Researcher: How does an antibody grip a surface where charged side chains lie among hydrophobic ones, across strands, loops and a helix? The target is a DUF2188 domain-containing protein from Pseudoxanthomonas.

Target sequence: MDCRRLTVHKDHRGCVLLDGERYLASCRSVSKALELARTLAAVHSLRRGPPVMVELRHYGQRPRPVRID

Starting antibody Fv: VH: QVQLVESGGGVVRPGRSLRLSCAASGFAYTTLSMNWVRQAPGKGLEWVAYIRVDNGKKYYRDSVKGRFTISRDDSKNTLYLQMNSLRTEDTAVYYCARNDVIVDDEEGREIYKQVWGLGTTVTVSS VL: DIVMTQSPLSLSVTPGEPASISCRSSQSLVDSFPISNIDWYLQKPGHSPQLLIYLNSNRLSGVPDRFSGSGSGTEYTLKISRVEAEDVGVYYCMQGYTNWRTFGQGTKLEIK

Backbone model:
């Protein structure tokens, strides 16, 4: 089973929400980016999409999964 | 801030090869994709090839598949297009383009930016 | 492949008047989020193309708010509320729904 993967890129200057190579939004905080990711995941689930996984990536580090419930 | 400069265009006969380069300068917070787009004289835009930076996958339009190869050299901050078995219908201005996330000083946050070079001309004629 | 069909192909507008450019796709551009995977470009005479609007309705930073995009499914529209002289050029829609991207044939905007 494949997951749809969203990535929150966090740097000391801010963060962005990405869907692969597709830019979705700039956010002022990880909290705001996760709020948007939860909304997208909820609609995606209602449309029978595969589960959405969210990853958090701090500058220069490997992505880590984050629970969004 | 990010600037792209293409080079390597020229006039060649059908069946020959050319290698286009796209040198990048300036800094981006992150790069999402790297692209070649062409425009034949008097015609519209045509996406030729691109790399998704997140997974490294490469995509080509059908008419160039097997003949053209997109690649990059991160140490030189340069994108390439190797064009083999050139045909007259490949005659065009070739643009390099990047989808970046940059820091916008005016807004004080990260924003999405698409950056284009000025293009390099390839003419394939006998 | 997804075919993008623009109309009109040419448009002459009096400065200060609105303009509207349509783009029809051969299949839906709406994904499961849902997001409409259509972008709008302008190529001014003698210049490289520039992205104006991404994912249907999002203006890139620096693009005037007189430009707006809308639509869903297979029908999309770029509107310019009041055309200015600097808006002259060729406008392209582009689908990004598939792994290989396709442009419409272009709409030339001129000033009367």

Modeller: It has to cover the greasy patches without stranding the charges. All structures and binding effects here are computed, with none tested experimentally. HC and LC mark the binder's heavy and light chains, each numbered sequentially; unprefixed residues are the target's.

Researcher: Is the HC Asp54 to Ala candidate a poorer binder than the start?

Modeller: Yes, it is predicted to be poorer. The aspartate rests against Gly20, a contact alanine may be too short to keep, though the candidate cannot be placed reliably.

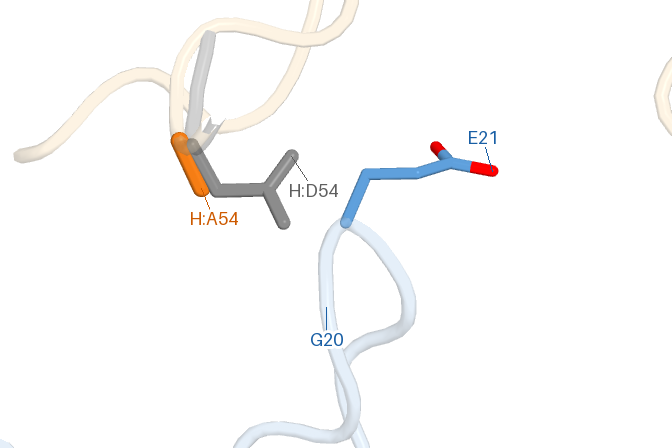
HC Asp54 (gray) to Ala (orange), overlaid on the earlier pose beside target Gly20 and Glu21 (blue). Throughout, dashed lines are the polar contacts of just the one model drawn; some don't hold up in repeat predictions, and the text doesn't count them.

Researcher: True or false: combining HC Leu32 to Arg, HC Arg109 to Trp, LC Asp31 to Trp and LC Asn37 to Glu weakens binding.

Modeller: True, predicted binding is far weaker, with no dependable pose. Originally HC Leu32 covers Leu18, Glu21 and Tyr23, LC Asp31 pairs with Arg4 and Arg22, and LC Asn37 hydrogen-bonds to Arg22. Disturbing any of these could contribute.

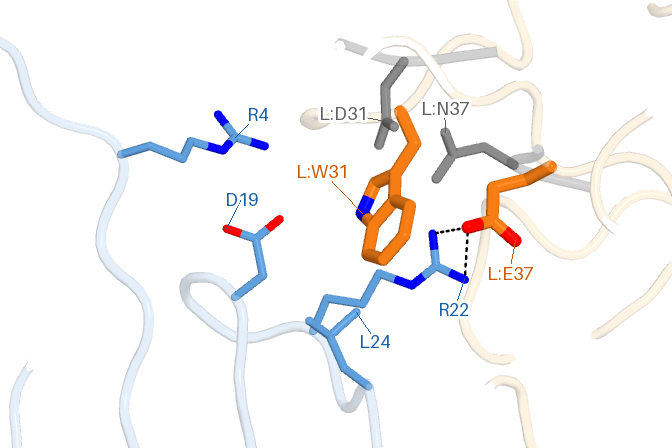
LC Asp31 to Trp and LC Asn37 to Glu, near Arg4 and Arg22.

Researcher: Could LC Ile35 to Tyr boost affinity?

Modeller: No, modelled binding falls sharply. Isoleucine lies against Arg22; tyrosine leaves the placement uncertain, perhaps through crowding.

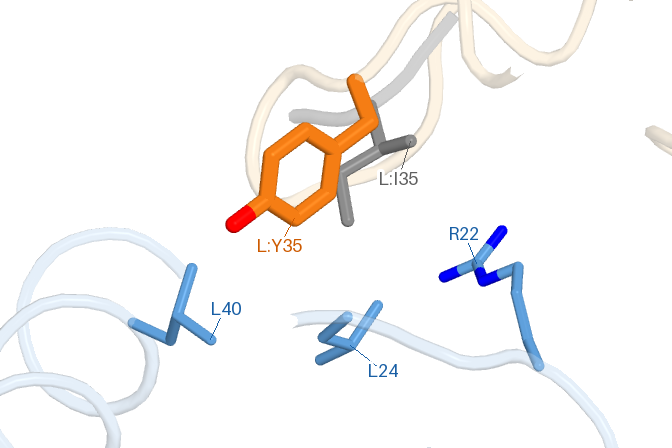
LC Ile35 to Tyr, overlaid on the earlier pose near Arg22, Leu24 and Leu40.

Researcher: Claim: LC Ser32 to Tyr leaves binding about equal. True or false?

Modeller: False; predicted binding improves, making this the running best. Serine hydrogen-bonds to His44. Tyrosine spreads over His44 and Arg47 through Pro50, with a backbone hydrogen bond to Arg47, and that broader coverage plausibly helps.

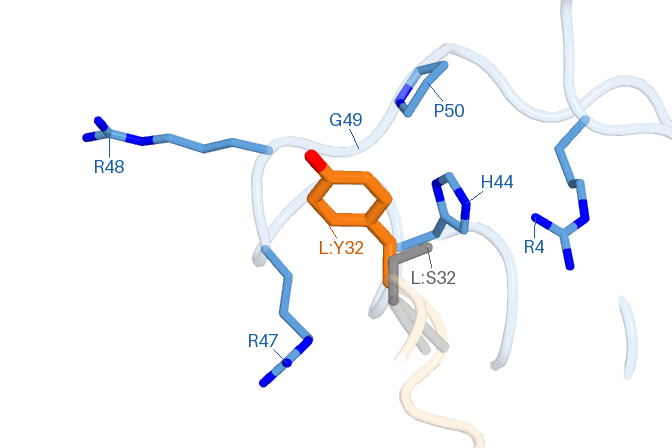
LC Ser32 to Tyr, with His44 and Arg47 through Pro50.

Researcher: Is LC Arg101 to Tyr worth pursuing?

Modeller: No, it is expected to bind far worse, and no convincing complex emerges. Arginine forms a salt bridge with Glu21, which neutral tyrosine cannot replace.

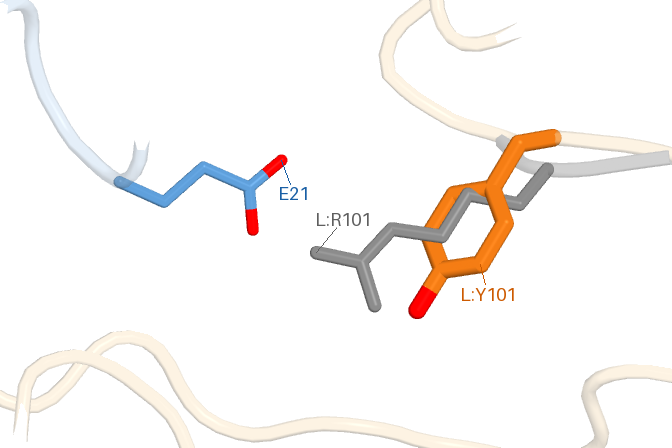
LC Arg101 to Tyr, overlaid on the earlier pose beside Glu21.

Researcher: Does LC Phe33 to Trp compromise recognition?

Modeller: Yes, severely, in the prediction. Phenylalanine nestles among Arg4, Leu6, Leu40 and His44, between strand and helix. Tryptophan yields no trustworthy pose and may be too large.

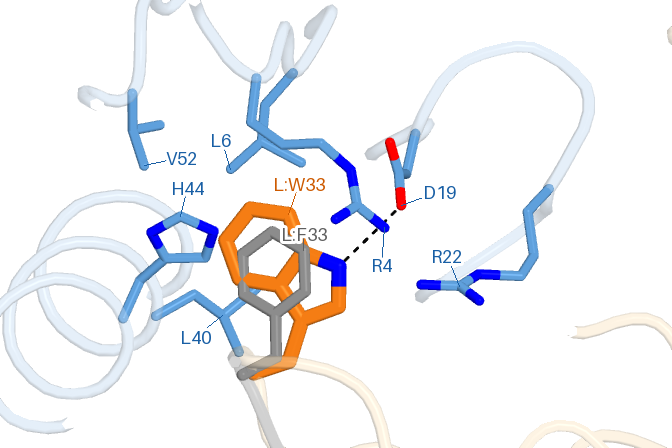
LC Phe33 to Trp, among Arg4, Leu6, Leu40 and His44.

Researcher: Is a candidate with HC Thr30 to Leu, HC Val103 to Tyr, HC Glu110 to Tyr and LC Tyr32 back to Ser a poorer binder?

Modeller: No, it is predicted to bind better, and all four substitutions carry forward. HC Tyr110 trades glutamate's hydrogen bond to the Gly14 backbone for one to Asp11, adding packing against Asp11 and Arg13. HC Leu30 still meets His9, HC Tyr103 still meets Arg13, and HC Val101 gains Val16, while LC Ser32 retreats to His44. Fuller coverage around Asp11 may help, but no substitution is isolated.

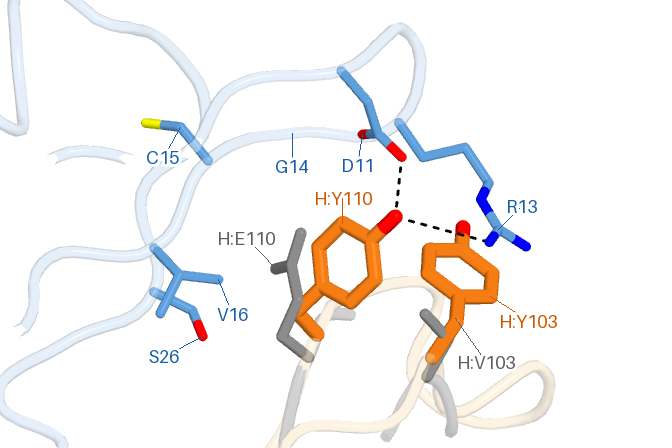
HC Glu110 to Tyr and HC Val103 to Tyr, near Asp11, Arg13 and Val16.

Researcher: True or false: LC Tyr54 to Met weakens binding.

Modeller: False; computed binding barely shifts. Either side chain at this framework position contacts Tyr23. LC Leu55 picks up Arg22, but the running best keeps tyrosine.

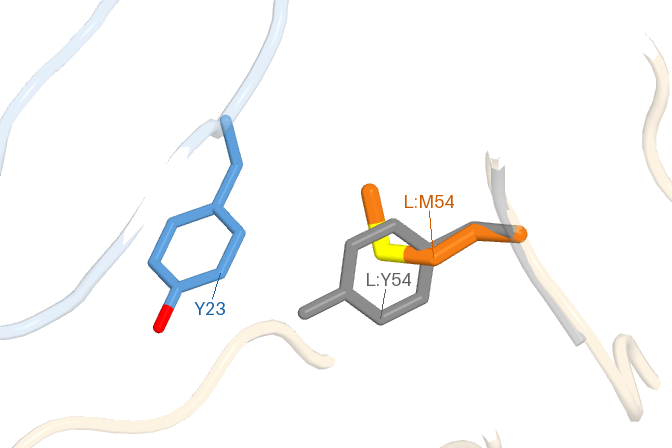
LC Tyr54 to Met, beside Tyr23.

Researcher: Could HC Tyr29 to His boost affinity?

Modeller: No, predicted binding stays level, so tyrosine remains. It leans on His9 and Asp11, whereas histidine only grazes Asp11, suggesting this packing contributes little.

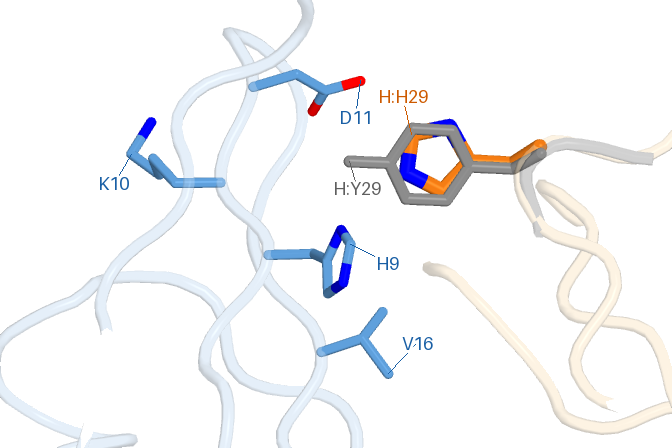
HC Tyr29 to His, near His9 and Asp11.

Researcher: Claim: a candidate with HC Tyr110 to Glu, LC Asp31 to Ser, LC Ser32 to Asp and LC Ile35 to Phe matches the running best.

Modeller: False; its modelled binding is far worse. HC Glu110 loses Asp11, LC Ser31 loses the Arg4 and Arg22 salt bridges, LC Phe35 meets Leu24 instead of Arg22, and LC Asn37 releases Arg22. New bridges from LC Asp32 to Arg4 and LC Asp39 to Arg22 apparently cannot compensate.

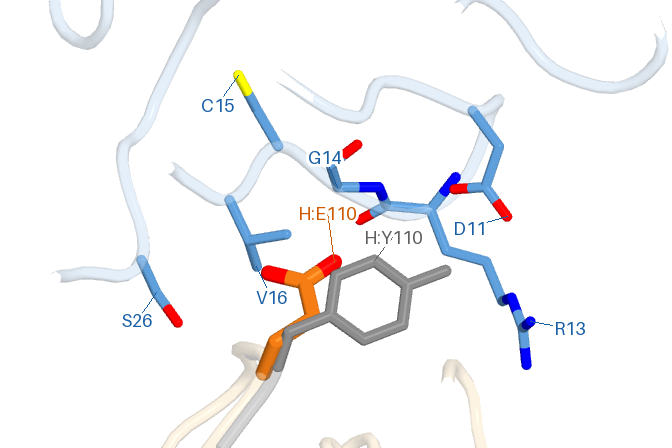
HC Tyr110 to Glu, near Asp11, Gly14 and Ser26.

Researcher: Is LC Tyr54 to Phe worth pursuing?

Modeller: Not for predicted binding, which is unchanged, so tyrosine stays. Both rings contact Tyr23, and the hydroxyl seems dispensable.

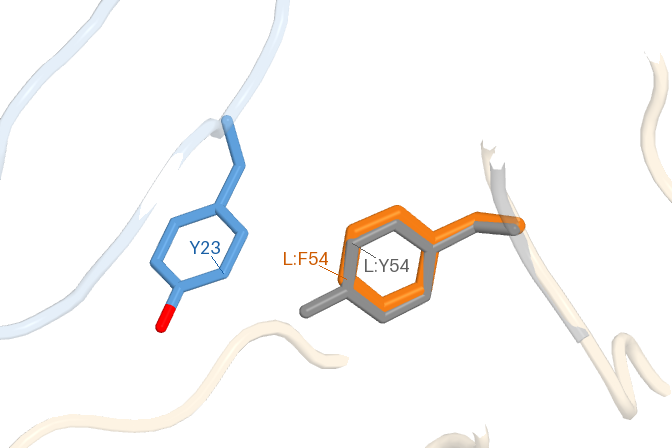
LC Tyr54 to Phe, beside Tyr23.

Researcher: Does LC Phe33 to Asn compromise recognition?

Modeller: Yes, computed recognition suffers greatly, and the pose is unresolved. A small polar amide probably cannot replace the ring against Leu6 and Leu40.

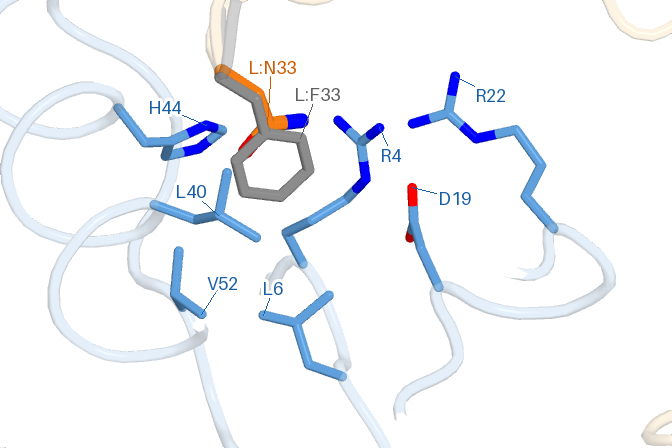
LC Phe33 to Asn, overlaid on the earlier pose near Leu6, Leu40 and His44.

Researcher: Is the LC Pro34 to Ala candidate a poorer binder?

Modeller: No, it is a better predicted binder and becomes the running best. Alanine only brushes Val43 and Arg47, where proline packs, but its neighbours gain. LC Asp31 makes a backbone hydrogen bond to Arg47, LC Ser32 bonds backbone to backbone with His44, and LC Phe33 reaches Val52. LC Asp31 also loses its Arg4 bridge while escaping like-charged Asp19. Removing proline's constraint may let the loop settle.

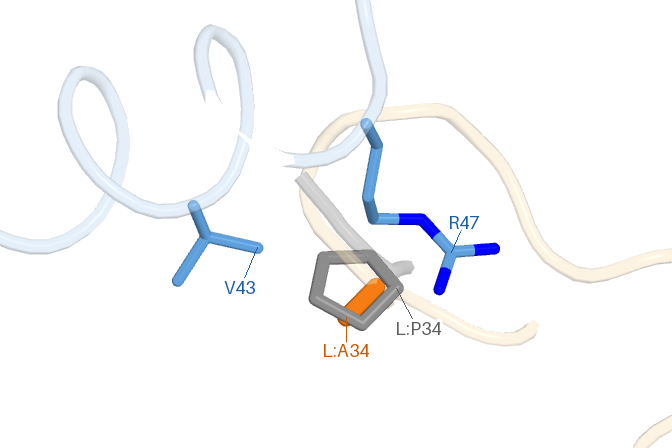
LC Pro34 to Ala, near Val43 and Arg47.

Researcher: True or false: combining HC Leu32 to Tyr, HC Asp54 to Asn, HC Arg109 to Ile and LC Tyr54 to Phe weakens binding.

Modeller: True, modelled binding is much weaker, in a different pose. HC Tyr32 exchanges Leu18 and Glu21 for Val16, HC Asn54 moves from Gly20 to His9 and Leu18, and LC Phe54 leaves Tyr23. The LC substitution is neutral alone, so suspicion falls on the HC group.

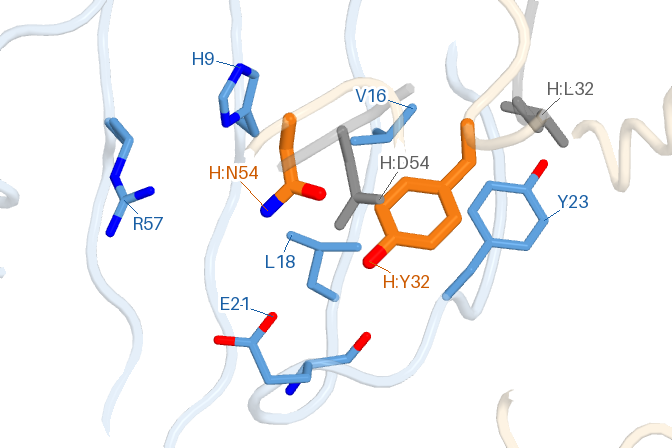
HC Leu32 to Tyr and HC Asp54 to Asn near Leu18 and Tyr23, with the old binder overlaid on the new pose.

Researcher: Could HC Arg52 to Pro, HC Ile111 to Leu, LC Asp31 to Ile and LC Ile35 to Leu together boost affinity?

Modeller: No, expected binding drops steeply. The pose shifts, and none of the four holds a steady contact. Losing HC Arg52 against Glu21 and the LC Asp31 bridge to Arg22 may contribute.

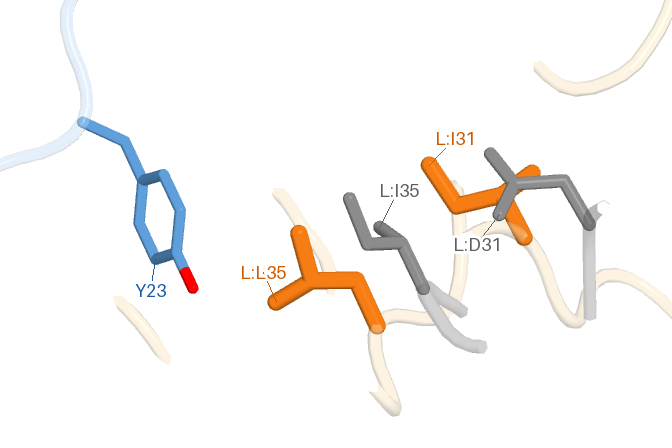
LC Asp31 to Ile and LC Ile35 to Leu, with Tyr23 and the old binder overlaid on the new pose.

Researcher: Claim: the LC Ser32 to Asp candidate and the running best bind about equally.

Modeller: True, as predicted, and serine stays. Aspartate keeps the packing against His44 but loses the hydrogen bonds; the contacts do not explain why that costs so little.

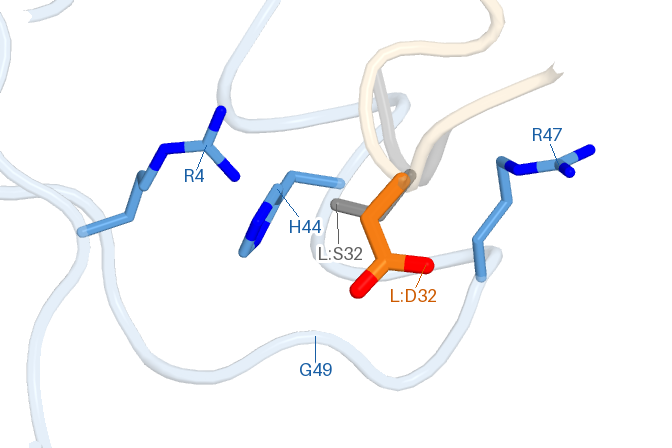
LC Ser32 to Asp, near Arg4 and His44.

Researcher: Is combining HC Leu32 to Arg, HC Tyr103 to Phe, LC Phe33 to Tyr and LC Arg101 to Lys worth pursuing?

Modeller: No, predicted binding is worse. HC Arg32 adds a hydrogen bond to the Glu21 backbone, HC Phe103 keeps Arg13, and LC Lys101 still bridges Glu21. LC Tyr33 exchanges Val52 for Asp19. Burying polar groups could be costly, but the contacts give no clear cause.

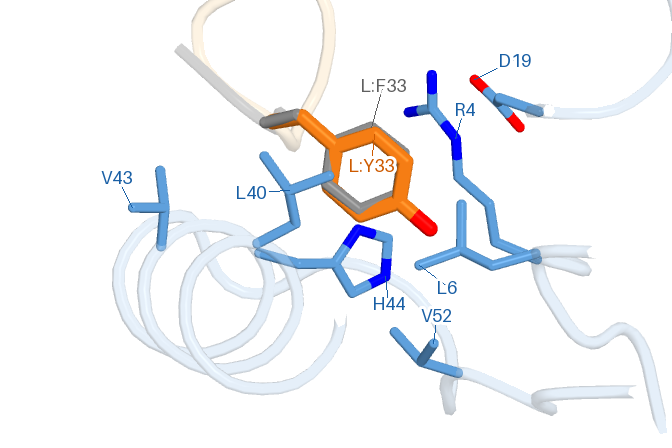
LC Phe33 to Tyr, near Leu6, Asp19 and Val52.

Researcher: Do HC Asp100 to Asn, HC Tyr112 to Leu, HC Gln114 to Glu and LC Ala34 to Gly together compromise recognition?

Modeller: Yes, modelled recognition declines. HC positions 100 and 114 have no stable target contact either way, and HC Leu112 still meets Tyr23. HC Val101 loses Val16, and LC Asp31 loses its Arg47 bond while returning toward Arg4 and Asp19. A looser glycine loop or the missing ring might be responsible.

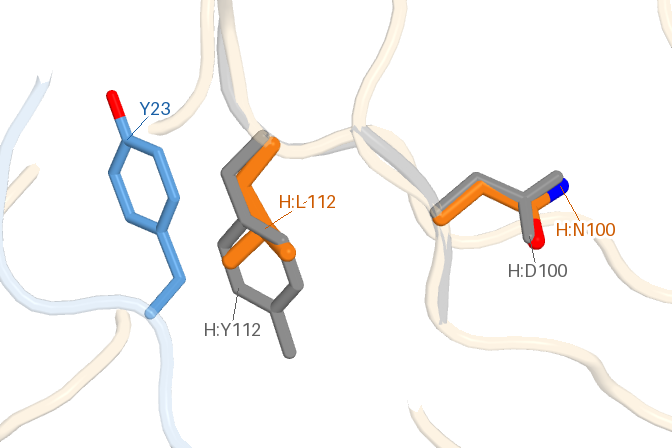
HC Tyr112 to Leu and HC Asp100 to Asn, with Tyr23.

Researcher: Which candidate ranks highest overall?

Modeller: The one carrying HC Thr30 to Leu, HC Val103 to Tyr, HC Glu110 to Tyr and LC Pro34 to Ala. Its predicted binding is far better than the start's, with a confidently modelled interface.

Final sequence: VH: QVQLVESGGGVVRPGRSLRLSCAASGFAYLTLSMNWVRQAPGKGLEWVAYIRVDNGKKYYRDSVKGRFTISRDDSKNTLYLQMNSLRTEDTAVYYCARNDVIYDDEEGRYIYKQVWGLGTTVTVSS VL: DIVMTQSPLSLSVTPGEPASISCRSSQSLVDSFAISNIDWYLQKPGHSPQLLIYLNSNRLSGVPDRFSGSGSGTEYTLKISRVEAEDVGVYYCMQGYTNWRTFGQGTKLEIK

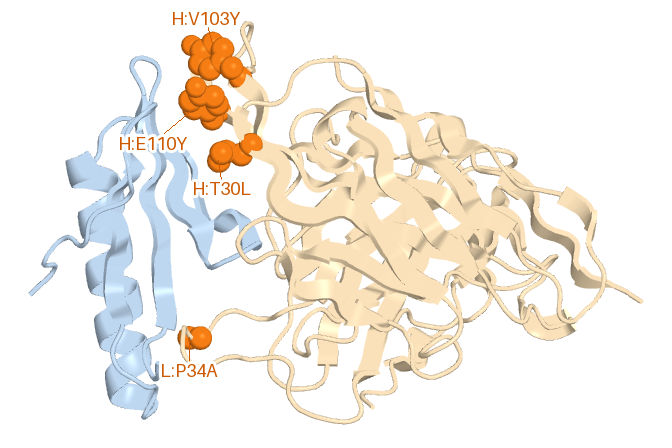
The final complex, with the target pale blue, the binder pale orange and side chains differing from the start as orange spheres.

Researcher: What does this target want from a binder?

Modeller: The predictions favor LC Phe33 against Leu6 and Leu40, HC Leu32 over Leu18 and Tyr23, and complementary charges: LC Arg101 for Glu21 and LC Asp31 for Arg22. They favor keeping LC Ile35 and HC Asp54, alanine over proline at LC position 34, and, as a group, HC Leu30, HC Tyr103 and HC Tyr110 along His9 to Val16. LC positions 32 and 54 and HC position 29 tolerate some variety. They disfavor removing those charge pairs, putting tyrosine at LC position 35, or replacing LC Phe33 with a much bulkier or a small polar side chain.